Client: The target is a type II toxin-antitoxin system VapC family toxin from a Candidatus Competibacteraceae bacterium.

Target sequence: MTVLDSSAVLAWLLEEPGHKRVDAVLEKSLISTVNWSEVLQKVHPYQPDLAAFTARFSAIGLHIIPFSIDQAEQAATLYPQTKAAGLSLGDRACLALALTSQSMVLTADRAWRRIDVGVSIGLIQ

Starting nanobody, numbered sequentially: DVQLQESGGGLVQAGGSLRLSCAASGSVDSLKAMGWWRQAPGKEREFVARIVLTIFTNLADSVKGRFTISIDSAENTLALQMNRLKPEDTAVYYCFATKGREYWGQGTQVTVSS

In silico complex, binder last:
């Protein structure tokens, strides 16, 4: 299983470098609702019907997973290990989902190479 | 397999308009994306516009504000409305679709005279 952050989804949507690696896994991937919100922020100026947009991604097989209390606790324990690399709360939500689902993460953000939190991390390029 | 057939090309004066259509043999709702690419003589094929999951559109900078892309799911067609055409828009326009693999139409010629 693969967990996507917002940068990976946006790269797929916009055909940015590395998008084919995302395309290969998109239909069987997970994303946290926190990261999905980040995608919707970028999309909203161009697509006002966010529910329809979300439904299309769900229909192709992307699993949008609610950010739970357990994931919030997990994300908090990741803060000391991720603070120096400049990772956000949204980035820790992505990692928490990956830990709880025993999945790797796929991201476009090279900063993720500097962290070691028990998650396999791939870069899309 | 998806089969794509373009129509609507032709000769038009600069400043004019054309509407290209692309008929798809299968359901457009099952495709990840559809779009248009174009190729001028002696040049590489270049991106023009695409619509992702029938709802999210993206256009090349050179055509923003002039071209509009749309899908009619009931007719299983993709359209490209081209306004304020310029001589540099002269090219063969190819319909494009993706579903695990890439599908291409045969192309339709658009010629914009000055």
């Amino acid at each position: 299983m693969t967990v996507l952050d917002s940068s990976a989804v946006l790269a797929w949507l916009l055909e940015e470098p590395g998008h084919k690696r995302v395309d290969a896994v998109l239909e069987k991937s997970l994303i946290s609702t926190v990261n999905w919100s980040e995608v919707l922020q970028k999309v909203h100026p161009y697509q006002p019907d966010l529910a329809a947009f979300t439904a299309r991604f769900s229909a192709i097989g992307l699993h949008i997973i609610p950010f739970s209390i357990d994931q919030a606790e997990q994300a908090a324990t990741l803060y000391p290990q991720t603070k120096a690399a400049g990772l956000s709360l949204g980035d820790r939500a992505c990692l928490a989902l990956a830990l709880t689902s025993q999945s790797m993460v796929l991201t476009a953000d090279r900063a993720w190479r500097r962290i070691d939190v028990g998650v396999s991390i791939g870069l899309i390029q | 397999d998806v089969q794509l057939q373009e129509s609507g090309g032709g000769l038009v004066q600069a400043g004019g308009s054309l509407r290209l259509s692309c008929a798809a043999s299968g359901s457009v709702d099952s495709l990840k994306a559809m779009g248009w690419w174009r190729q001028a003589p002696g040049k590489e094929r270049e991106f023009v516009a695409r619509i992702v999951l029938t709802i999210f559109t993206n256009l090349a900078d050179s055509v923003k504000g002039r071209f509009t892309i749309s899908i009619d799911s009931a007719e299983n067609t993709l359209a490209l409305q081209m306004n304020r055409l310029k001589p540099e828009d002269t090219a063969v326009y190819y319909c494009f679709a993706t579903k695990g693999r890439e599908y291409w139409g045969q192309g339709t010629q658009v010629t914009v005279s000055s």

Consultant: All structures and binding effects here are computed predictions rather than laboratory measurements.

Client: Rate I to V at position 55, in the binder's CDR2, as positive, negative, or null for affinity.

Consultant: Null, the prediction says. I55 lies against the target's Q47, A52, F53 and R56, with a backbone hydrogen bond to Q47. The shorter valine keeps that bond and the packing on F53 and R56, which seems sufficient, while binder D29 gains a backbone bond to target R56. The starting sequence remains the working design.

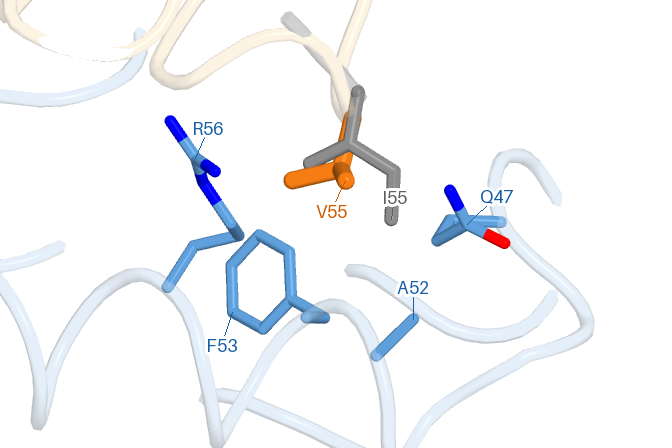
I to V at position 55 beside target Q47, A52, F53 and R56, with the old side chain gray, the new one orange and target residues blue. Dashes in these pictures mark polar contacts in a single prediction; the description keeps to bonds found in a majority of the models.

Client: Verdict on K to H at position 32, in CDR1?

Consultant: Beneficial, as modelled, so this becomes the working design. K32 packs on the target's W12 and E27 and forms salt bridges with D23 and E27. Histidine hydrogen-bonds to both acids and extends the packing to D23 and L26, suggesting that a compact polar ring fits better. Elsewhere, binder D29, T98 and K99 engage target R56, D23 and E27 respectively, although I55 loses its bond to Q47.

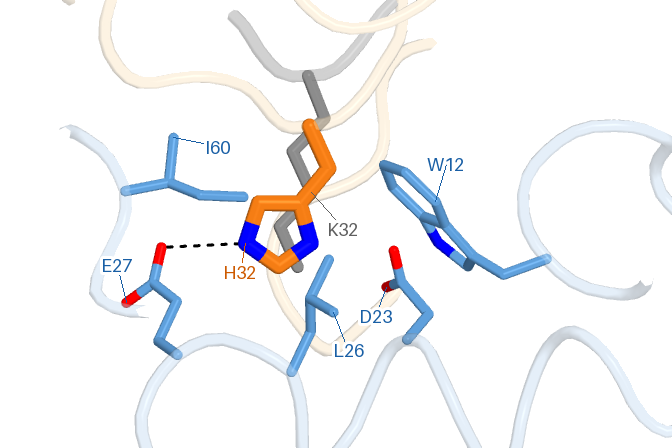
K to H at position 32, with target W12, D23, L26 and E27.

Client: With H32 in place, does I to V at position 55 weaken binding?

Consultant: No, predicted binding looks unaffected. Both side chains rest on the target's F53 and R56. Valine restores the backbone bond to Q47 without an apparent advantage, so I55 stays.

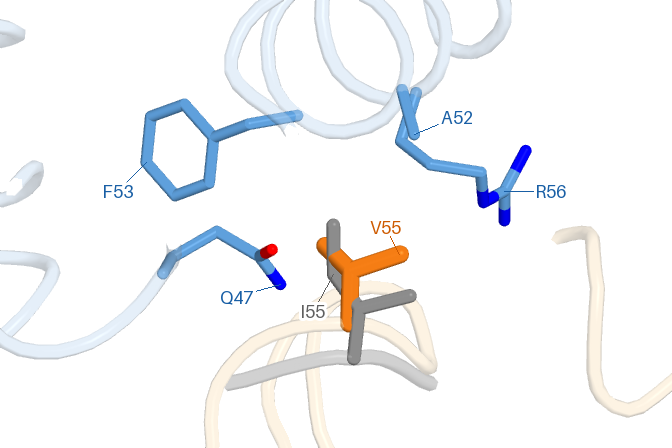
I to V at position 55, with target Q47, F53 and R56.

Client: Does H to T at position 32 do anything to binding at all?

Consultant: Yes, it weakens predicted binding greatly, leaving no reliable placement for the nanobody. Threonine can hydrogen-bond, but is probably too short to span the target's D23 and E27 while covering W12 and L26 as histidine does.

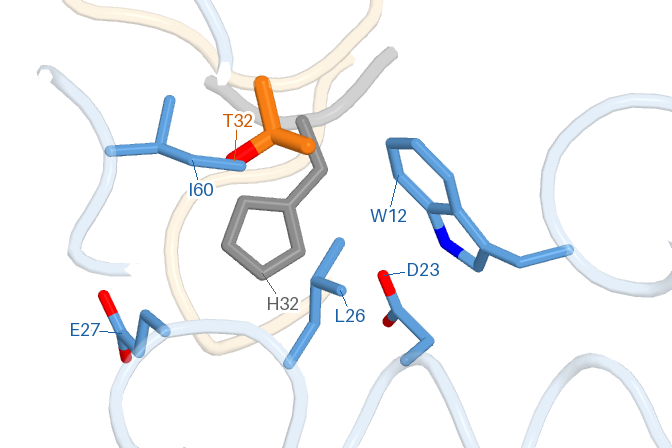
H to T at position 32, with target W12, D23, L26 and E27.

Client: Any binding benefit from E to Y at position 102, in CDR3?

Consultant: No benefit and no harm are predicted. Tyrosine trades the salt bridge with target K20 for packing on H19 and K20 and a hydrogen bond to E15, while binder T98 loses its bond to target D23. The gains and losses seem to cancel, and E102 stays.

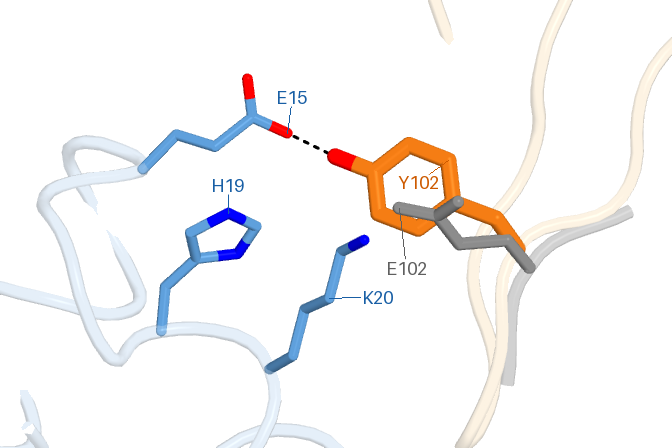
E to Y at position 102, with target E15, H19 and K20.

Client: How would you rate V to Y at position 52, in CDR2: positive, negative, or null?

Consultant: Strongly negative, by prediction, and the binding arrangement becomes uncertain. Valine sits against the target's W12 and L13, where a large, rigid aromatic ring probably has too little room.

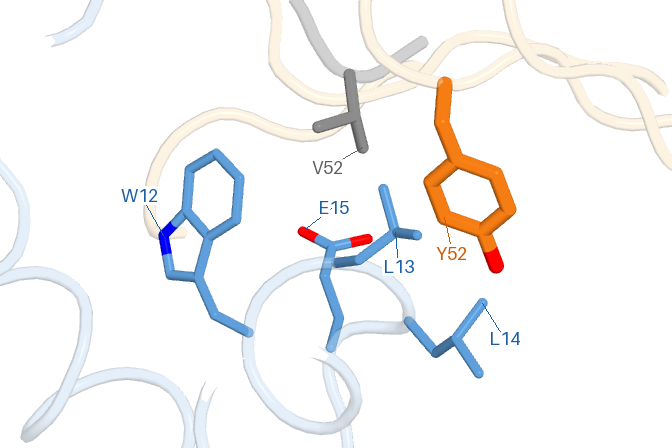
V to Y at position 52, with target W12, L13, L14 and E15.

Client: Verdict on G to L at position 100, in CDR3?

Consultant: Highly detrimental in the model, which finds no convincing complex. G100 hydrogen-bonds through its backbone to the target's D23. Leucine may crowd this close approach, or disfavor a loop shape that glycine adopts easily.

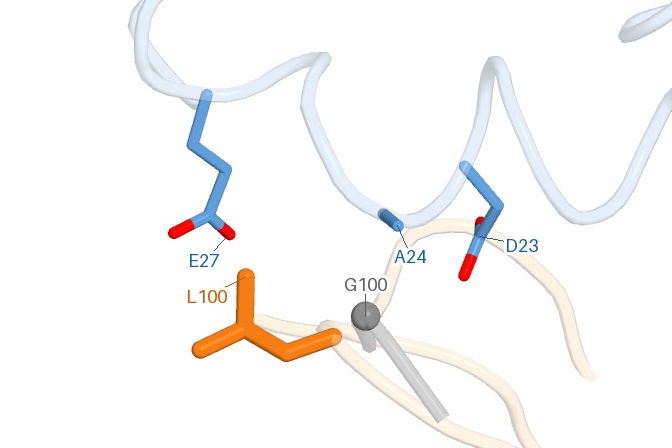
G to L at position 100, overlaid on the working design's pose, with target D23, A24 and E27.

Client: Does G to D at position 100 weaken binding?

Consultant: Yes, the predicted loss is large, with no dependable docking. Besides giving up glycine's flexibility, aspartate would bring a negative charge near the target's D23, plausibly repelling the backbone's bonding partner.

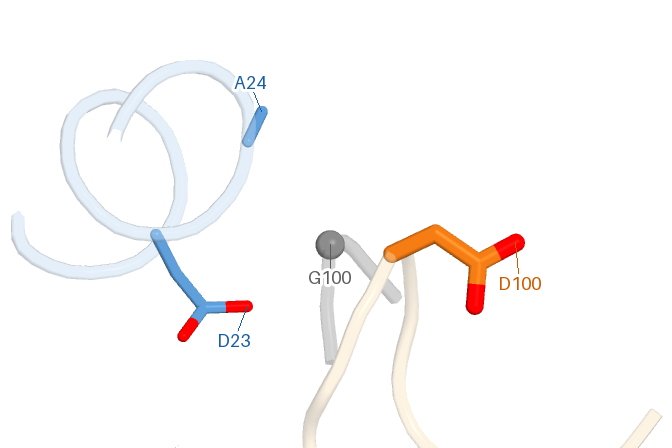
G to D at position 100, overlaid on the working design's pose, with target D23 and A24.

Client: Does H to M at position 32 affect binding at all?

Consultant: Yes, modelled binding falls sharply, and the nanobody's position is unresolved. Methionine could in principle pack on the target's W12 and L26, but its side chain cannot donate histidine's hydrogen bonds to D23 and E27.

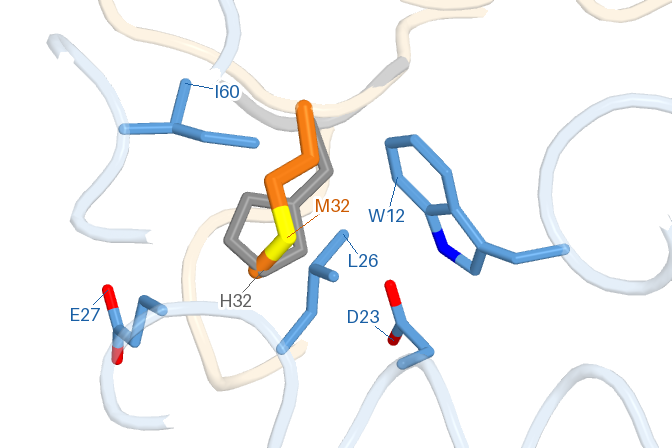
H to M at position 32, with target W12, D23, L26 and E27.

Client: Any binding benefit from I to R at position 55?

Consultant: None. It's a predicted liability. Arginine abandons the packing on the target's F53 and R56 and only grazes D49 and A52. Binder F56 also loses target L13 and picks up Q47. A long, positive side chain seems ill suited to a partly hydrophobic surface beside another arginine.

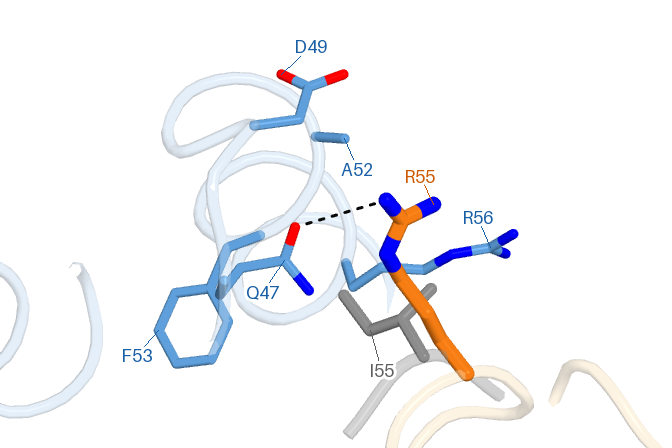
I to R at position 55, with target D49, A52, F53 and R56.

Client: Rate H to N at position 32 for affinity: positive, negative, or null.

Consultant: Very negative, most likely, as the model cannot settle on a complex. Asparagine mimics some of histidine's hydrogen bonding but lacks its ring. That suggests polarity alone is insufficient, and that packing on the target's W12 and L26 matters too.

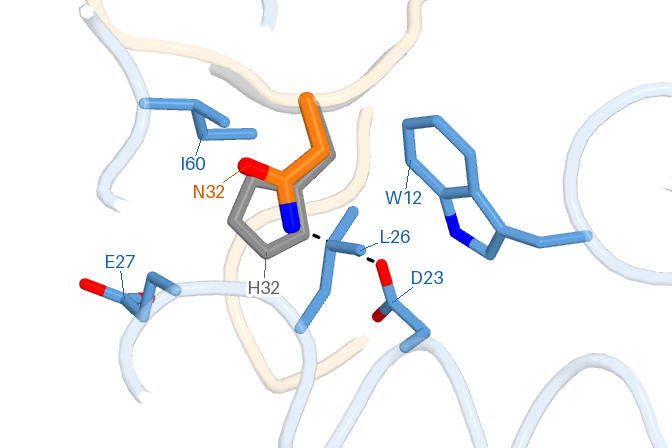
H to N at position 32, with target W12, D23, L26 and E27.

Client: Verdict on F to L at position 56, in CDR2?

Consultant: Severely detrimental, according to the prediction, with no trustworthy binding geometry. F56 nestles among the target's L13, L14, V43 and F53. Leucine is also hydrophobic, but presumably lacks the reach and flat surface to fill that site.

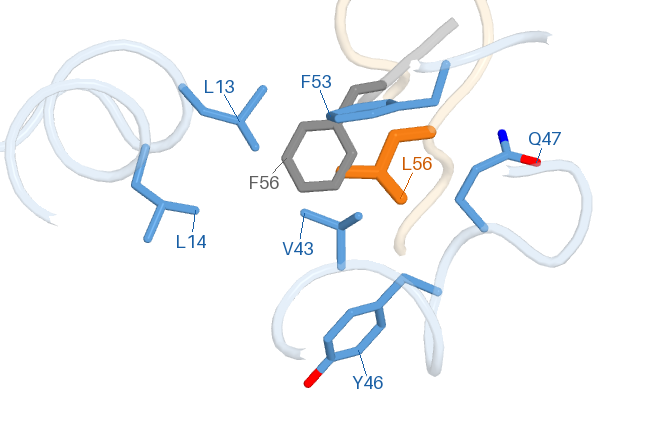
F to L at position 56, with target L13, L14, V43 and F53.

Client: Does V to L at position 52 weaken binding?

Consultant: No, computed binding is about the same. Leucine keeps valine's contact with the target's W12 and loses L13. A modestly larger aliphatic side chain seems tolerable where tyrosine is not, but it offers nothing, so V52 stays.

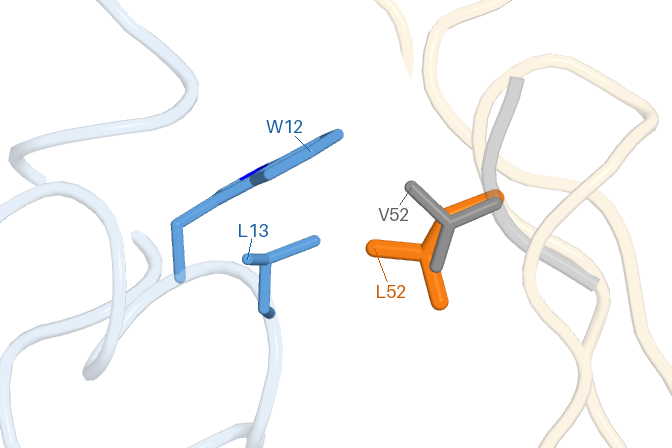
V to L at position 52, with target W12 and L13.

Client: Does V to A at position 52 do anything to binding?

Consultant: Yes, it strengthens predicted binding, and joins H32 in the working design. Alanine also keeps the target's W12 and loses L13, but now binder R50 gains a hydrogen bond to the backbone of W12. The smaller side chain may let neighboring residues settle more favorably against the target.

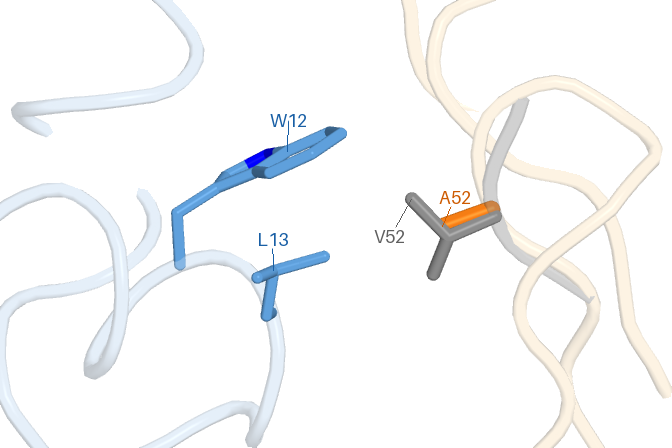
V to A at position 52, with target W12 and L13.

Client: Any binding benefit from G to R at position 100?

Consultant: None, it's expected to be a liability. Arginine preserves the backbone bond to the target's D23, packs on A24 and forms a salt bridge with E27, so the contacts don't explain the decline. Its charge may suit this acidic patch better than leucine or aspartate does, without making up for the loss of glycine's freedom.

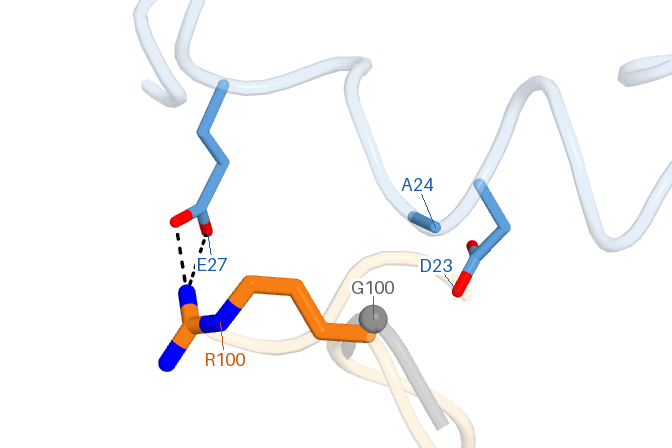
G to R at position 100, with target D23, A24 and E27.

Client: With alanine at binder position 52, rate I to V at position 55 as positive, negative, or null.

Consultant: Null, most likely. In this model, both residues make the backbone bond to the target's Q47 and pack on F53 and R56. Valine gives up only the contact with target A52, which appears dispensable. The working design keeps I55.

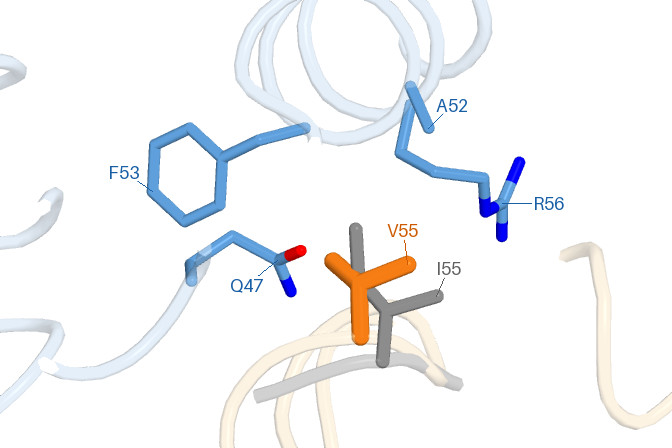
I to V at position 55, with target Q47, A52, F53 and R56.

Client: Verdict on H to W at position 32?

Consultant: Detrimental, by a wide predicted margin. Tryptophan packs on the target's W12, E27 and I60, but loses D23, L26 and the hydrogen bonds to the acids. Binder F47 gains contact with target E15, while binder D29, L53 and I55 lose interactions with target R56. The oversized ring seems to displace the surrounding interface.

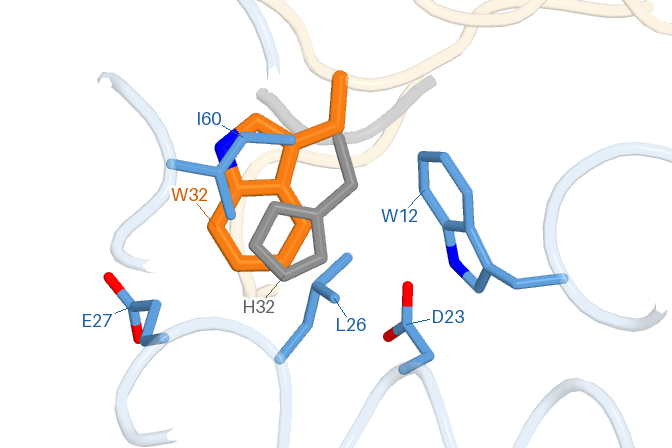
H to W at position 32, with target W12, D23, L26, E27 and I60.

Client: Does K to R at position 99, in CDR3, weaken binding?

Consultant: No, it looks unaffected in the prediction. Either residue forms a salt bridge with the target's E27, so the charge probably matters more than the shape. K99 stays.

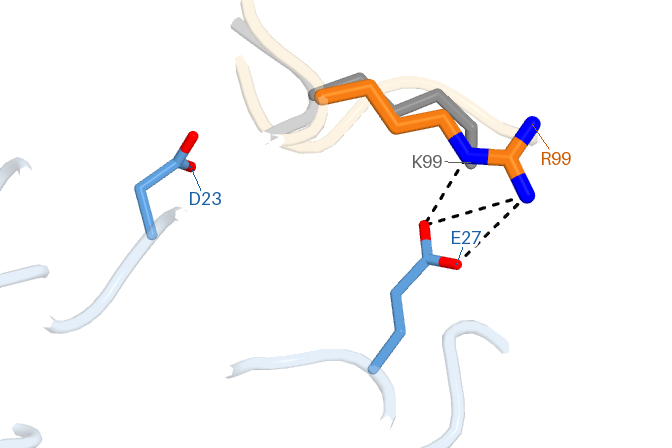
K to R at position 99, with target D23 and E27.

Client: Which design is best overall?

Consultant: The one with two replacements, K to H at position 32 and V to A at position 52. It is predicted to bind far better than the start, with a confidently modelled interface.

Final sequence: DVQLQESGGGLVQAGGSLRLSCAASGSVDSLHAMGWWRQAPGKEREFVARIALTIFTNLADSVKGRFTISIDSAENTLALQMNRLKPEDTAVYYCFATKGREYWGQGTQVTVSS

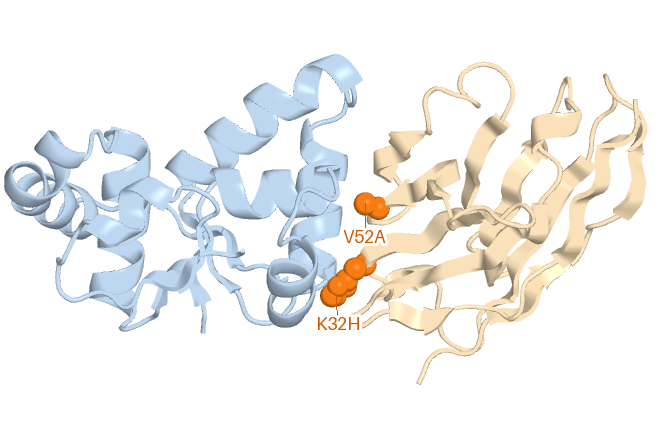
The whole final complex, with the target pale blue, the binder pale orange and the side chains that differ from the start as orange spheres.

Client: What does this target want from a binder?

Consultant: The predictions favor hydrophobic packing from CDR2 alongside polar contacts from CDR1 and CDR3. Binder position 32 does best with histidine, which covers the target's W12 and L26 while bonding to D23 and E27. Position 56 favors phenylalanine against target L13, V43 and F53. Position 52 prefers a small alanine beside target W12, and position 55 takes isoleucine or valine against target F53 and R56. Binder R50 and L53 also contribute contacts, though neither is varied here.

In CDR3, the models favor glycine at 100 for the backbone bond to target D23. They accept lysine or arginine at 99 opposite target E27, and glutamate or tyrosine at 102 beside target K20.

They argue against giving up the binder's H32 or G100, shrinking F56 to leucine, or putting a bulky aromatic at 52 or arginine at 55.